Biochemist: Which surface does this nanobody cover on its target, the bacterial FAD assembly factor SdhE?

The target sequence: MEHDLIVNHLTKLHWACRRGMLELDVLLGNFLKEAYPGLPVEEKKIFVELLECADTDLFAWLLGQEKPAEGKFAKITEAIRCHAQSRVQL

The starting nanobody: QVQLQESGGGLVQAGGSLRVSCAASGRLSRFNSVAWFRQAPGKEREFLAAMIINVFTVYGDSVRGRFTISRDYAKNSVDLQLDGLRPEDTAVYYCAASRTAEDYESPEEYDYWGQGTQVTVSS

Structural biologist: Mainly a patch of helices and a connecting loop. The binder's CDR2 lies across target A35, L39, P40 and A79, bordered by the charged E43, K75 and E78, while CDR1 and CDR3 reach the stretch from E34 to P40. Numbering is sequential along each chain, without an antibody scheme. All structures and binding outcomes here are computed, and none is measured.

Biochemist: With I53P in CDR2, does the binder hold the target more firmly?

Structural biologist: No, the predicted hold is far weaker. Binder I53 rests against target A35 and A79, whereas the proline variant has no reliable pose. Proline probably both reduces the hydrophobic reach and constrains the loop.

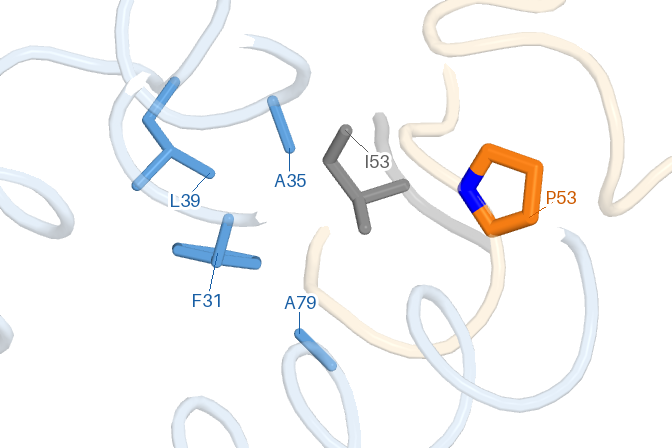
I53P laid onto the parent's pose, with the old side chain gray, the new one orange, and target F31, A35, L39 and A79 blue. These views use one predicted model apiece and draw its polar contacts as dashes; a bond that most other predictions lack is treated as absent in the text.

Biochemist: Good or bad for binding: E102I, in CDR3?

Structural biologist: Bad, as modelled. Binder E102 lies against target P37, and with isoleucine the complex cannot be placed confidently. A stiff, branched side chain may suit this loop poorly.

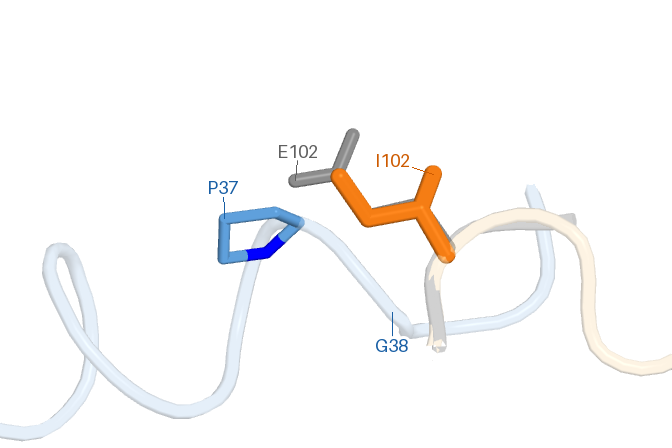
E102I beside target P37 and G38.

Biochemist: Does R27K/R30T/Y104F bind more tightly or more loosely than the parent sequence?

Structural biologist: Far more loosely, by prediction. In the parent's CDR1, R27 hydrogen-bonds to the backbone of target L90 and R30 grazes that residue, while Y104 in CDR3 meets target P40. The variant has no dependable pose, and I cannot single out one change.

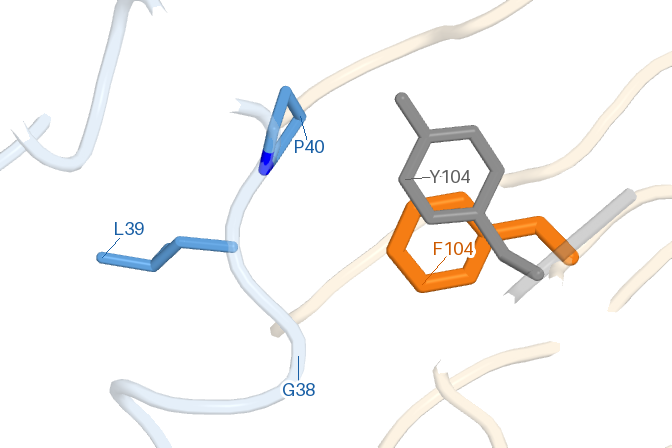
Y104F beside target G38, L39 and P40.

Biochemist: Does E102G bind more tightly than the parent sequence?

Structural biologist: Yes, it is predicted to, and it becomes the parent sequence. Glycine gives up the contact with target P37 and only brushes G38, but binder A101 now settles against target A35 and P37, and binder I53 reaches target F31. Since isoleucine also removes the charge, the benefit probably comes from small size or flexibility.

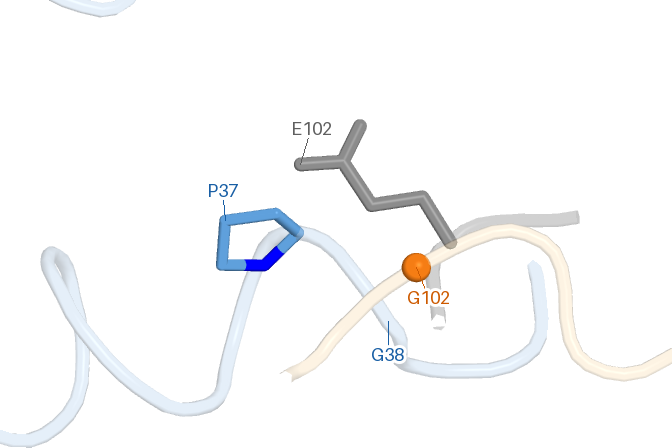
E102G beside target P37 and G38.

Biochemist: Label N32Y, in CDR1, as gain, loss or neutral.

Structural biologist: A predicted gain, and it is carried forward. In the current parent, N32 only skims target E34 and A35. Tyrosine lies against target A35 and G38 and hydrogen-bonds to the backbone of A35 and L39. Small alanine and glycine residues plausibly leave room for a ring to approach the main chain.

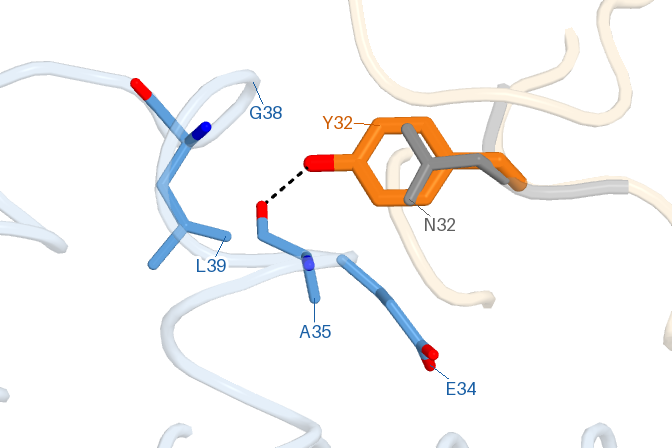
N32Y with target E34, A35, G38 and L39.

Biochemist: With Y32L instead, is the hold firmer?

Structural biologist: No, it is computed to be less firm. Leucine loses the backbone hydrogen bonds and merely grazes target E34 and H83. Binder A101 regains a contact with target A35, but hydrophobicity alone seems a poor substitute for tyrosine.

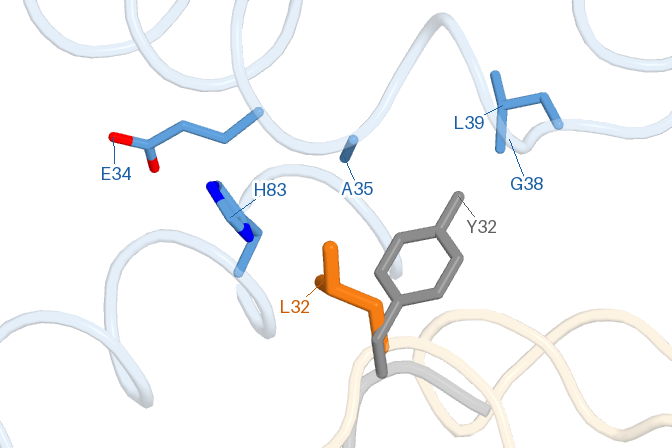
Y32L with target E34, A35, G38, L39 and H83.

Biochemist: Good or bad: I53L/F56I/T57E, all in CDR2?

Structural biologist: Good, in the prediction, and all three join the parent sequence. Binder L53 keeps target F31 and A79 and adds H83. Binder F56 spans target L39, E43, K75, I76 and A79, whereas I56 sits against P40 and E43. Binder E57 just reaches target K75, where threonine has no lasting contact. Elsewhere, binder A101 gains target A35, while binder Y32 loses its bond to L39 and binder I52 leaves P40. The credit belongs to the set.

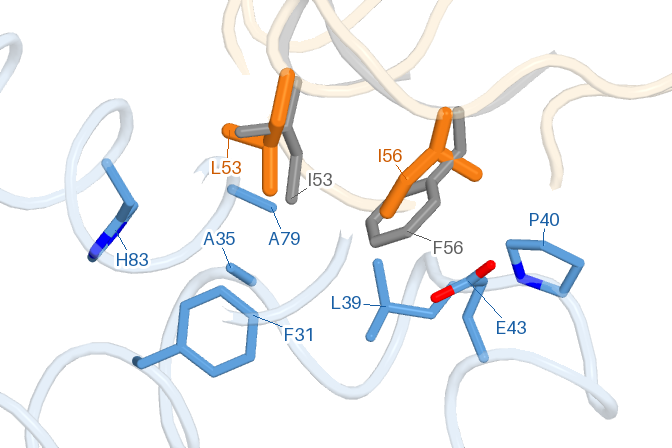
I53L and F56I among target F31, P40, E43, A79 and H83.

Biochemist: Tell me whether Y32N/I56R/A101H binds more tightly or more loosely.

Structural biologist: Much more loosely, as modelled, with no trustworthy pose. Binder Y32 and A101 both meet target A35 in the parent, and binder I56 meets target P40 and E43. This round disturbs all three CDRs, so their effects cannot be separated.

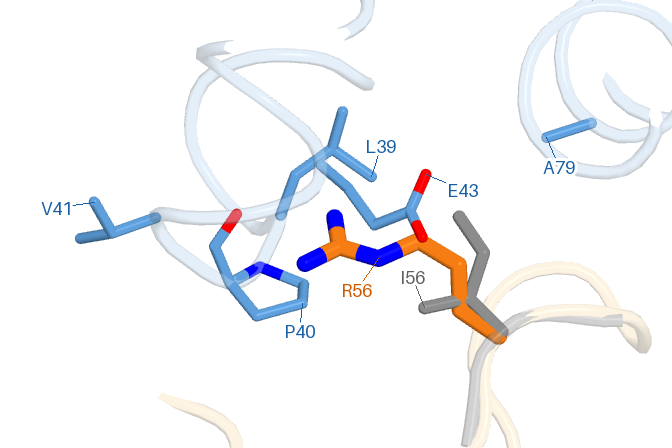
I56R laid onto the parent's pose, near target L39, P40 and E43.

Biochemist: Does Y32F/V55T/I56M bind more tightly than the parent sequence?

Structural biologist: No, less tightly by prediction. Binder F32 stays against target A35 and G38 but loses the hydrogen bond. Binder T55 keeps target A79 and trades E78 for K75, while binder M56 leaves target P40 for L39, I76 and A79, retaining E43. The missing hydroxyl is a plausible cost, though either CDR2 change could also matter.

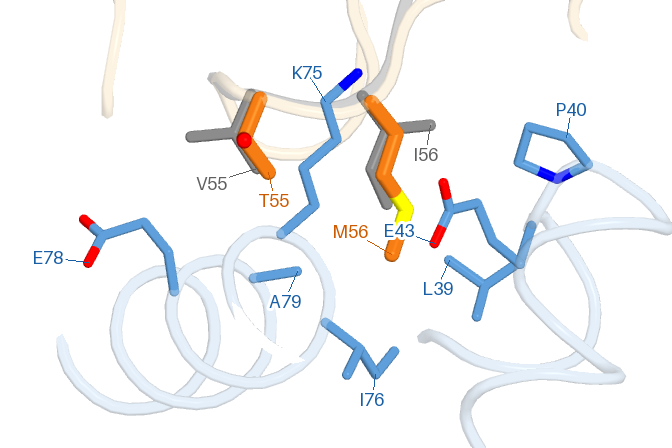
I56M and V55T among target L39, E43, K75, I76 and A79.

Biochemist: Gain, loss or neutral: I56L?

Structural biologist: Neutral, as computed, so the parent keeps isoleucine. Leucine retains target E43 and exchanges P40 for K75 and A79, while binder I52 picks up P40. Either aliphatic shape appears to fit here.

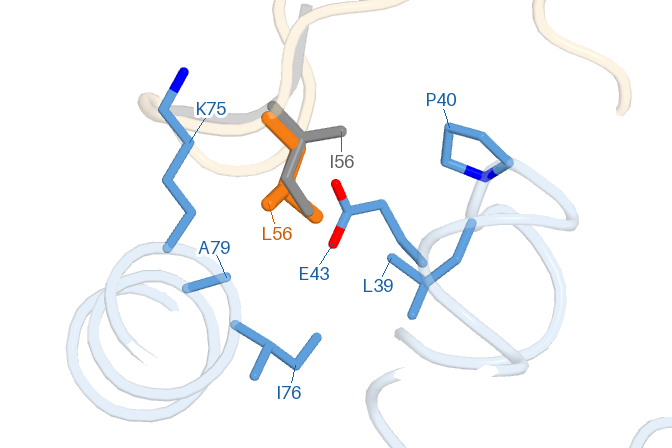
I56L with target P40, E43, K75 and A79.

Biochemist: If the binder carries Y32N/L53I/Y104F, does it hold on more firmly?

Structural biologist: No, far less firmly in the model. Binder I53 still meets target F31, A79 and H83, and binder F104 still meets target P40, but N32 has no stable partner. That points toward the loss of tyrosine's contacts with target A35 and G38, although this round does not isolate it.

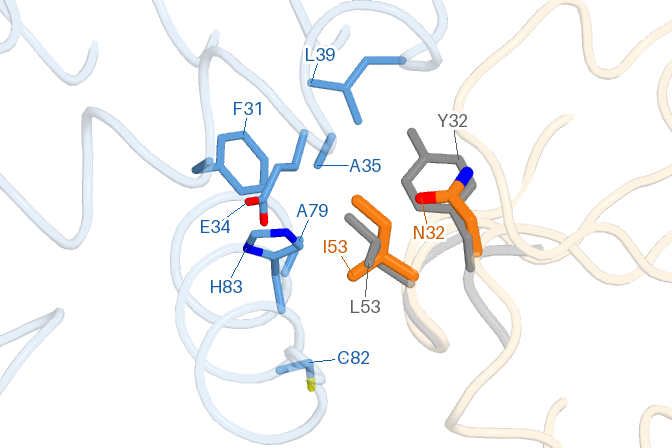
L53I and Y32N with target F31, A35, A79 and H83.

Biochemist: Good or bad for binding: L53G?

Structural biologist: Bad, by prediction. Leucine's fit against target F31, A79 and H83 gives way to glancing contacts with E78, A79 and C82, and the binder shifts. Its Y32 loses the bond to target A35, while its N54 gains one to target E78. Leucine seems to help seat the neighbouring loop as well as its own.

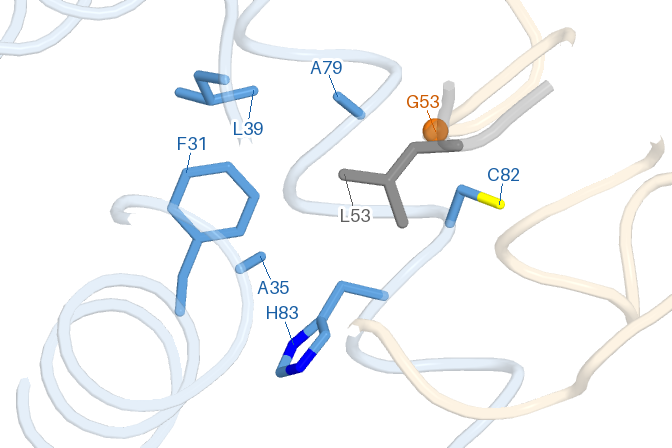
L53G with target F31, A79, C82 and H83.

Biochemist: Is I56R alone tighter or looser than the parent sequence?

Structural biologist: Far looser, as predicted. Isoleucine lies against target P40 and E43, and the arginine variant finds no convincing placement. One might expect a salt bridge to E43, but a long, charged side chain probably fits badly beside the nonpolar L39 and P40.

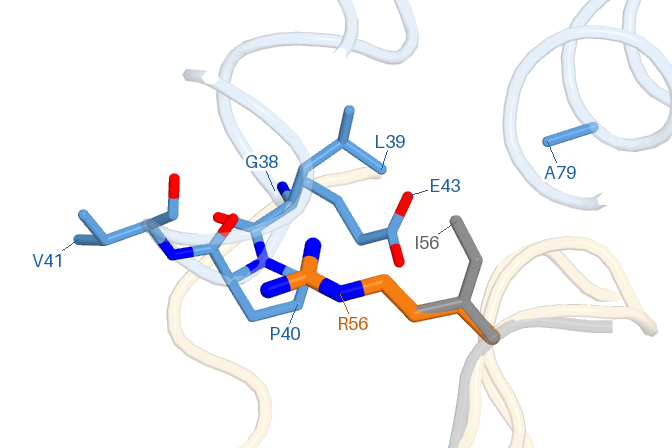
I56R laid onto the parent's pose, near target L39, P40, E43 and A79.

Biochemist: Does Y32W bind more tightly?

Structural biologist: No, it is expected to bind less tightly. Tryptophan still touches target A35 but loses both G38 and the backbone hydrogen bond. The larger ring apparently cannot reproduce tyrosine's geometry.

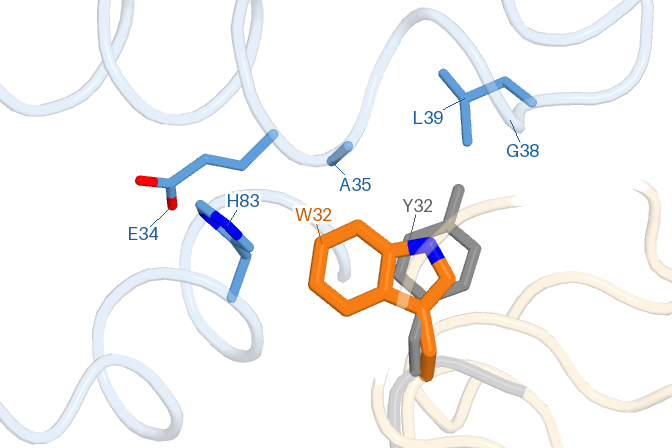
Y32W with target E34, A35 and G38.

Biochemist: Label Y32D/N54F/A101Y as gain, loss or neutral.

Structural biologist: A large predicted loss, with the pose unresolved. In the parent, Y32 and A101 both lean on target A35, and N54 brushes target C82. Aspartate might be repelled by target E34, or tyrosine might crowd the alanine's space, but no contacts confirm either idea.

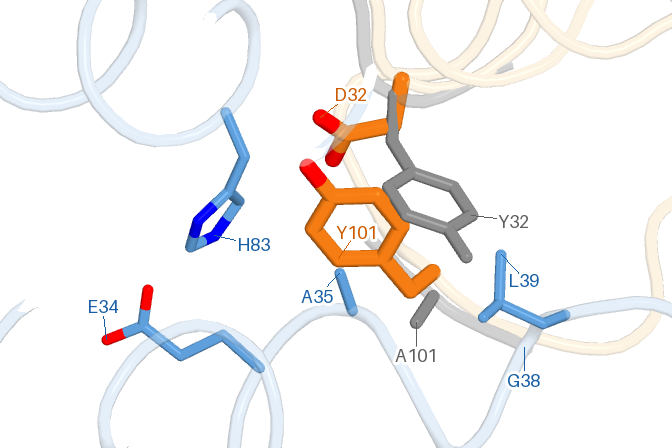
A101Y and Y32D near target E34, A35 and G38.

Biochemist: With R27K/R30E/Y104E, is the target held more firmly?

Structural biologist: No, the computed hold is much weaker. Both binder arginines only graze target Q89; afterwards K27 has no steady partner and E30 skims target S86. Binder E104 loses the ring's contact with target P40 and scarcely reaches G38. That loss may matter, as may the added negative charge near an acidic surface.

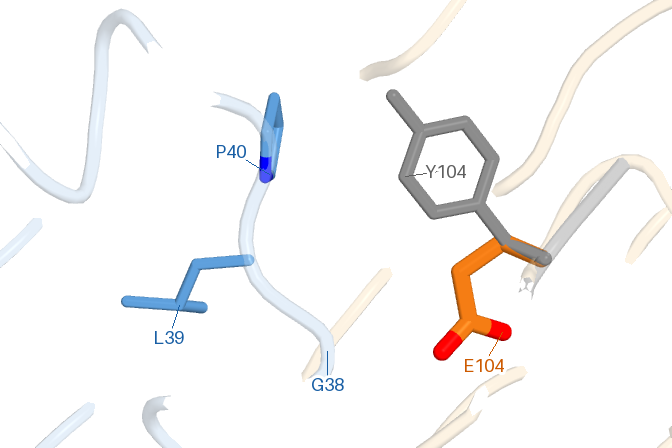
Y104E beside target G38, L39 and P40.

Biochemist: Good or bad: A101P, in CDR3?

Structural biologist: Bad, as modelled. Alanine sits snugly on target A35, whereas proline only brushes E34, A35 and G38. Binder I56 gains target A79, but the stiffer CDR3 probably approaches less well.

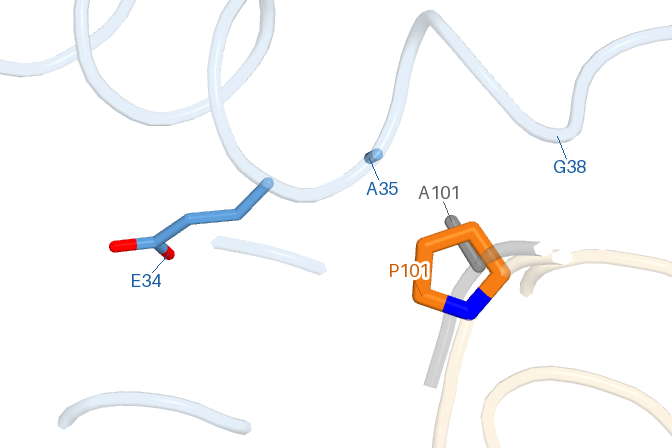
A101P beside target E34, A35 and G38.

Biochemist: Tell me whether L53P binds more tightly or more loosely.

Structural biologist: Far more loosely, by prediction. Leucine's contacts with target F31, A79 and H83 give way to an uncertain pose, as with I53P. Glycine costs less here, which suggests that proline harms the backbone shape besides removing contacts.

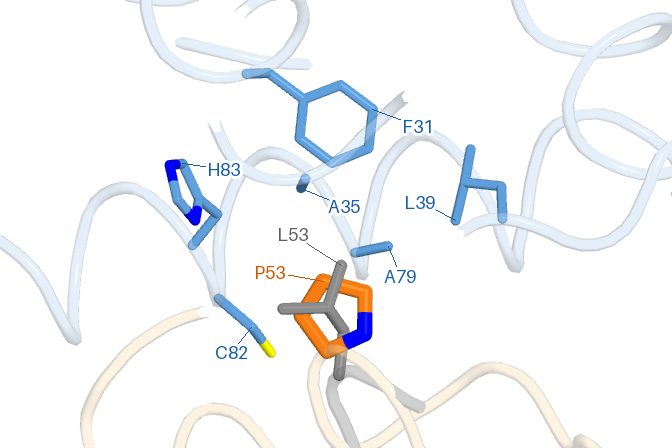
L53P with target F31, A79 and H83.

Biochemist: Does Y32T bind more tightly than the parent sequence?

Structural biologist: No, far less tightly in the prediction. Threonine makes no persistent contact, so target A35 and G38 lose their partner. Its hydroxyl presumably sits on too short a side chain to replace tyrosine's.

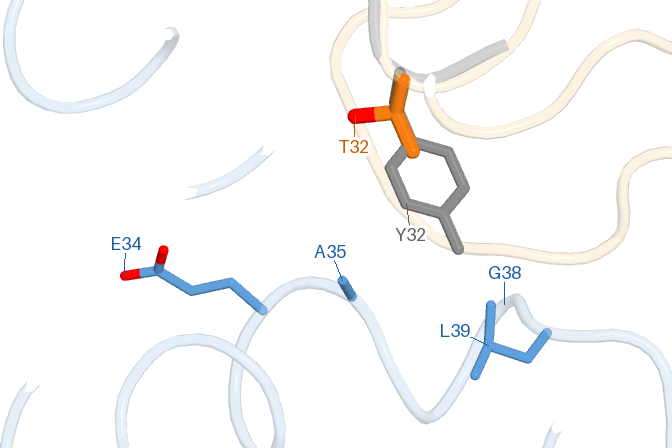
Y32T with target E34, A35, G38 and L39.

Biochemist: Which design is best overall?

Structural biologist: The one carrying N32Y/I53L/F56I/T57E/E102G. It is predicted to bind far better than the start, with a confidently modelled interface.

Its sequence: QVQLQESGGGLVQAGGSLRVSCAASGRLSRFYSVAWFRQAPGKEREFLAAMILNVIEVYGDSVRGRFTISRDYAKNSVDLQLDGLRPEDTAVYYCAASRTAGDYESPEEYDYWGQGTQVTVSS

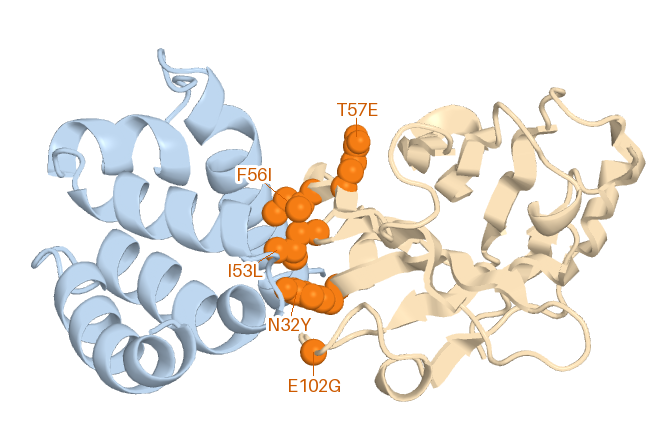
The final complex, with the target pale blue, the binder pale orange, and side chains that differ from the start as orange spheres.

Biochemist: So what does this target want from a binder?

Structural biologist: The predictions favor tyrosine at binder position 32, lying over target A35 and G38 and bonding to the backbone. In CDR2 they favor aliphatic side chains: leucine at 53 against target F31, A79 and H83, and isoleucine or leucine at 56 beside target E43. Binder V55 covers target E78 and A79, and binder V58 and Y104 cover target P40, though none of these is tested alone. In CDR3, alanine at 101 and glycine at 102 seem to let the loop come close.

They disfavor proline at binder positions 53 and 101, glycine at 53, arginine at 56, isoleucine at 102, and leucine, tryptophan or threonine in place of Y32. The modelled preference is for compact hydrophobic contacts on the helices, with a tyrosine reaching the target's exposed backbone.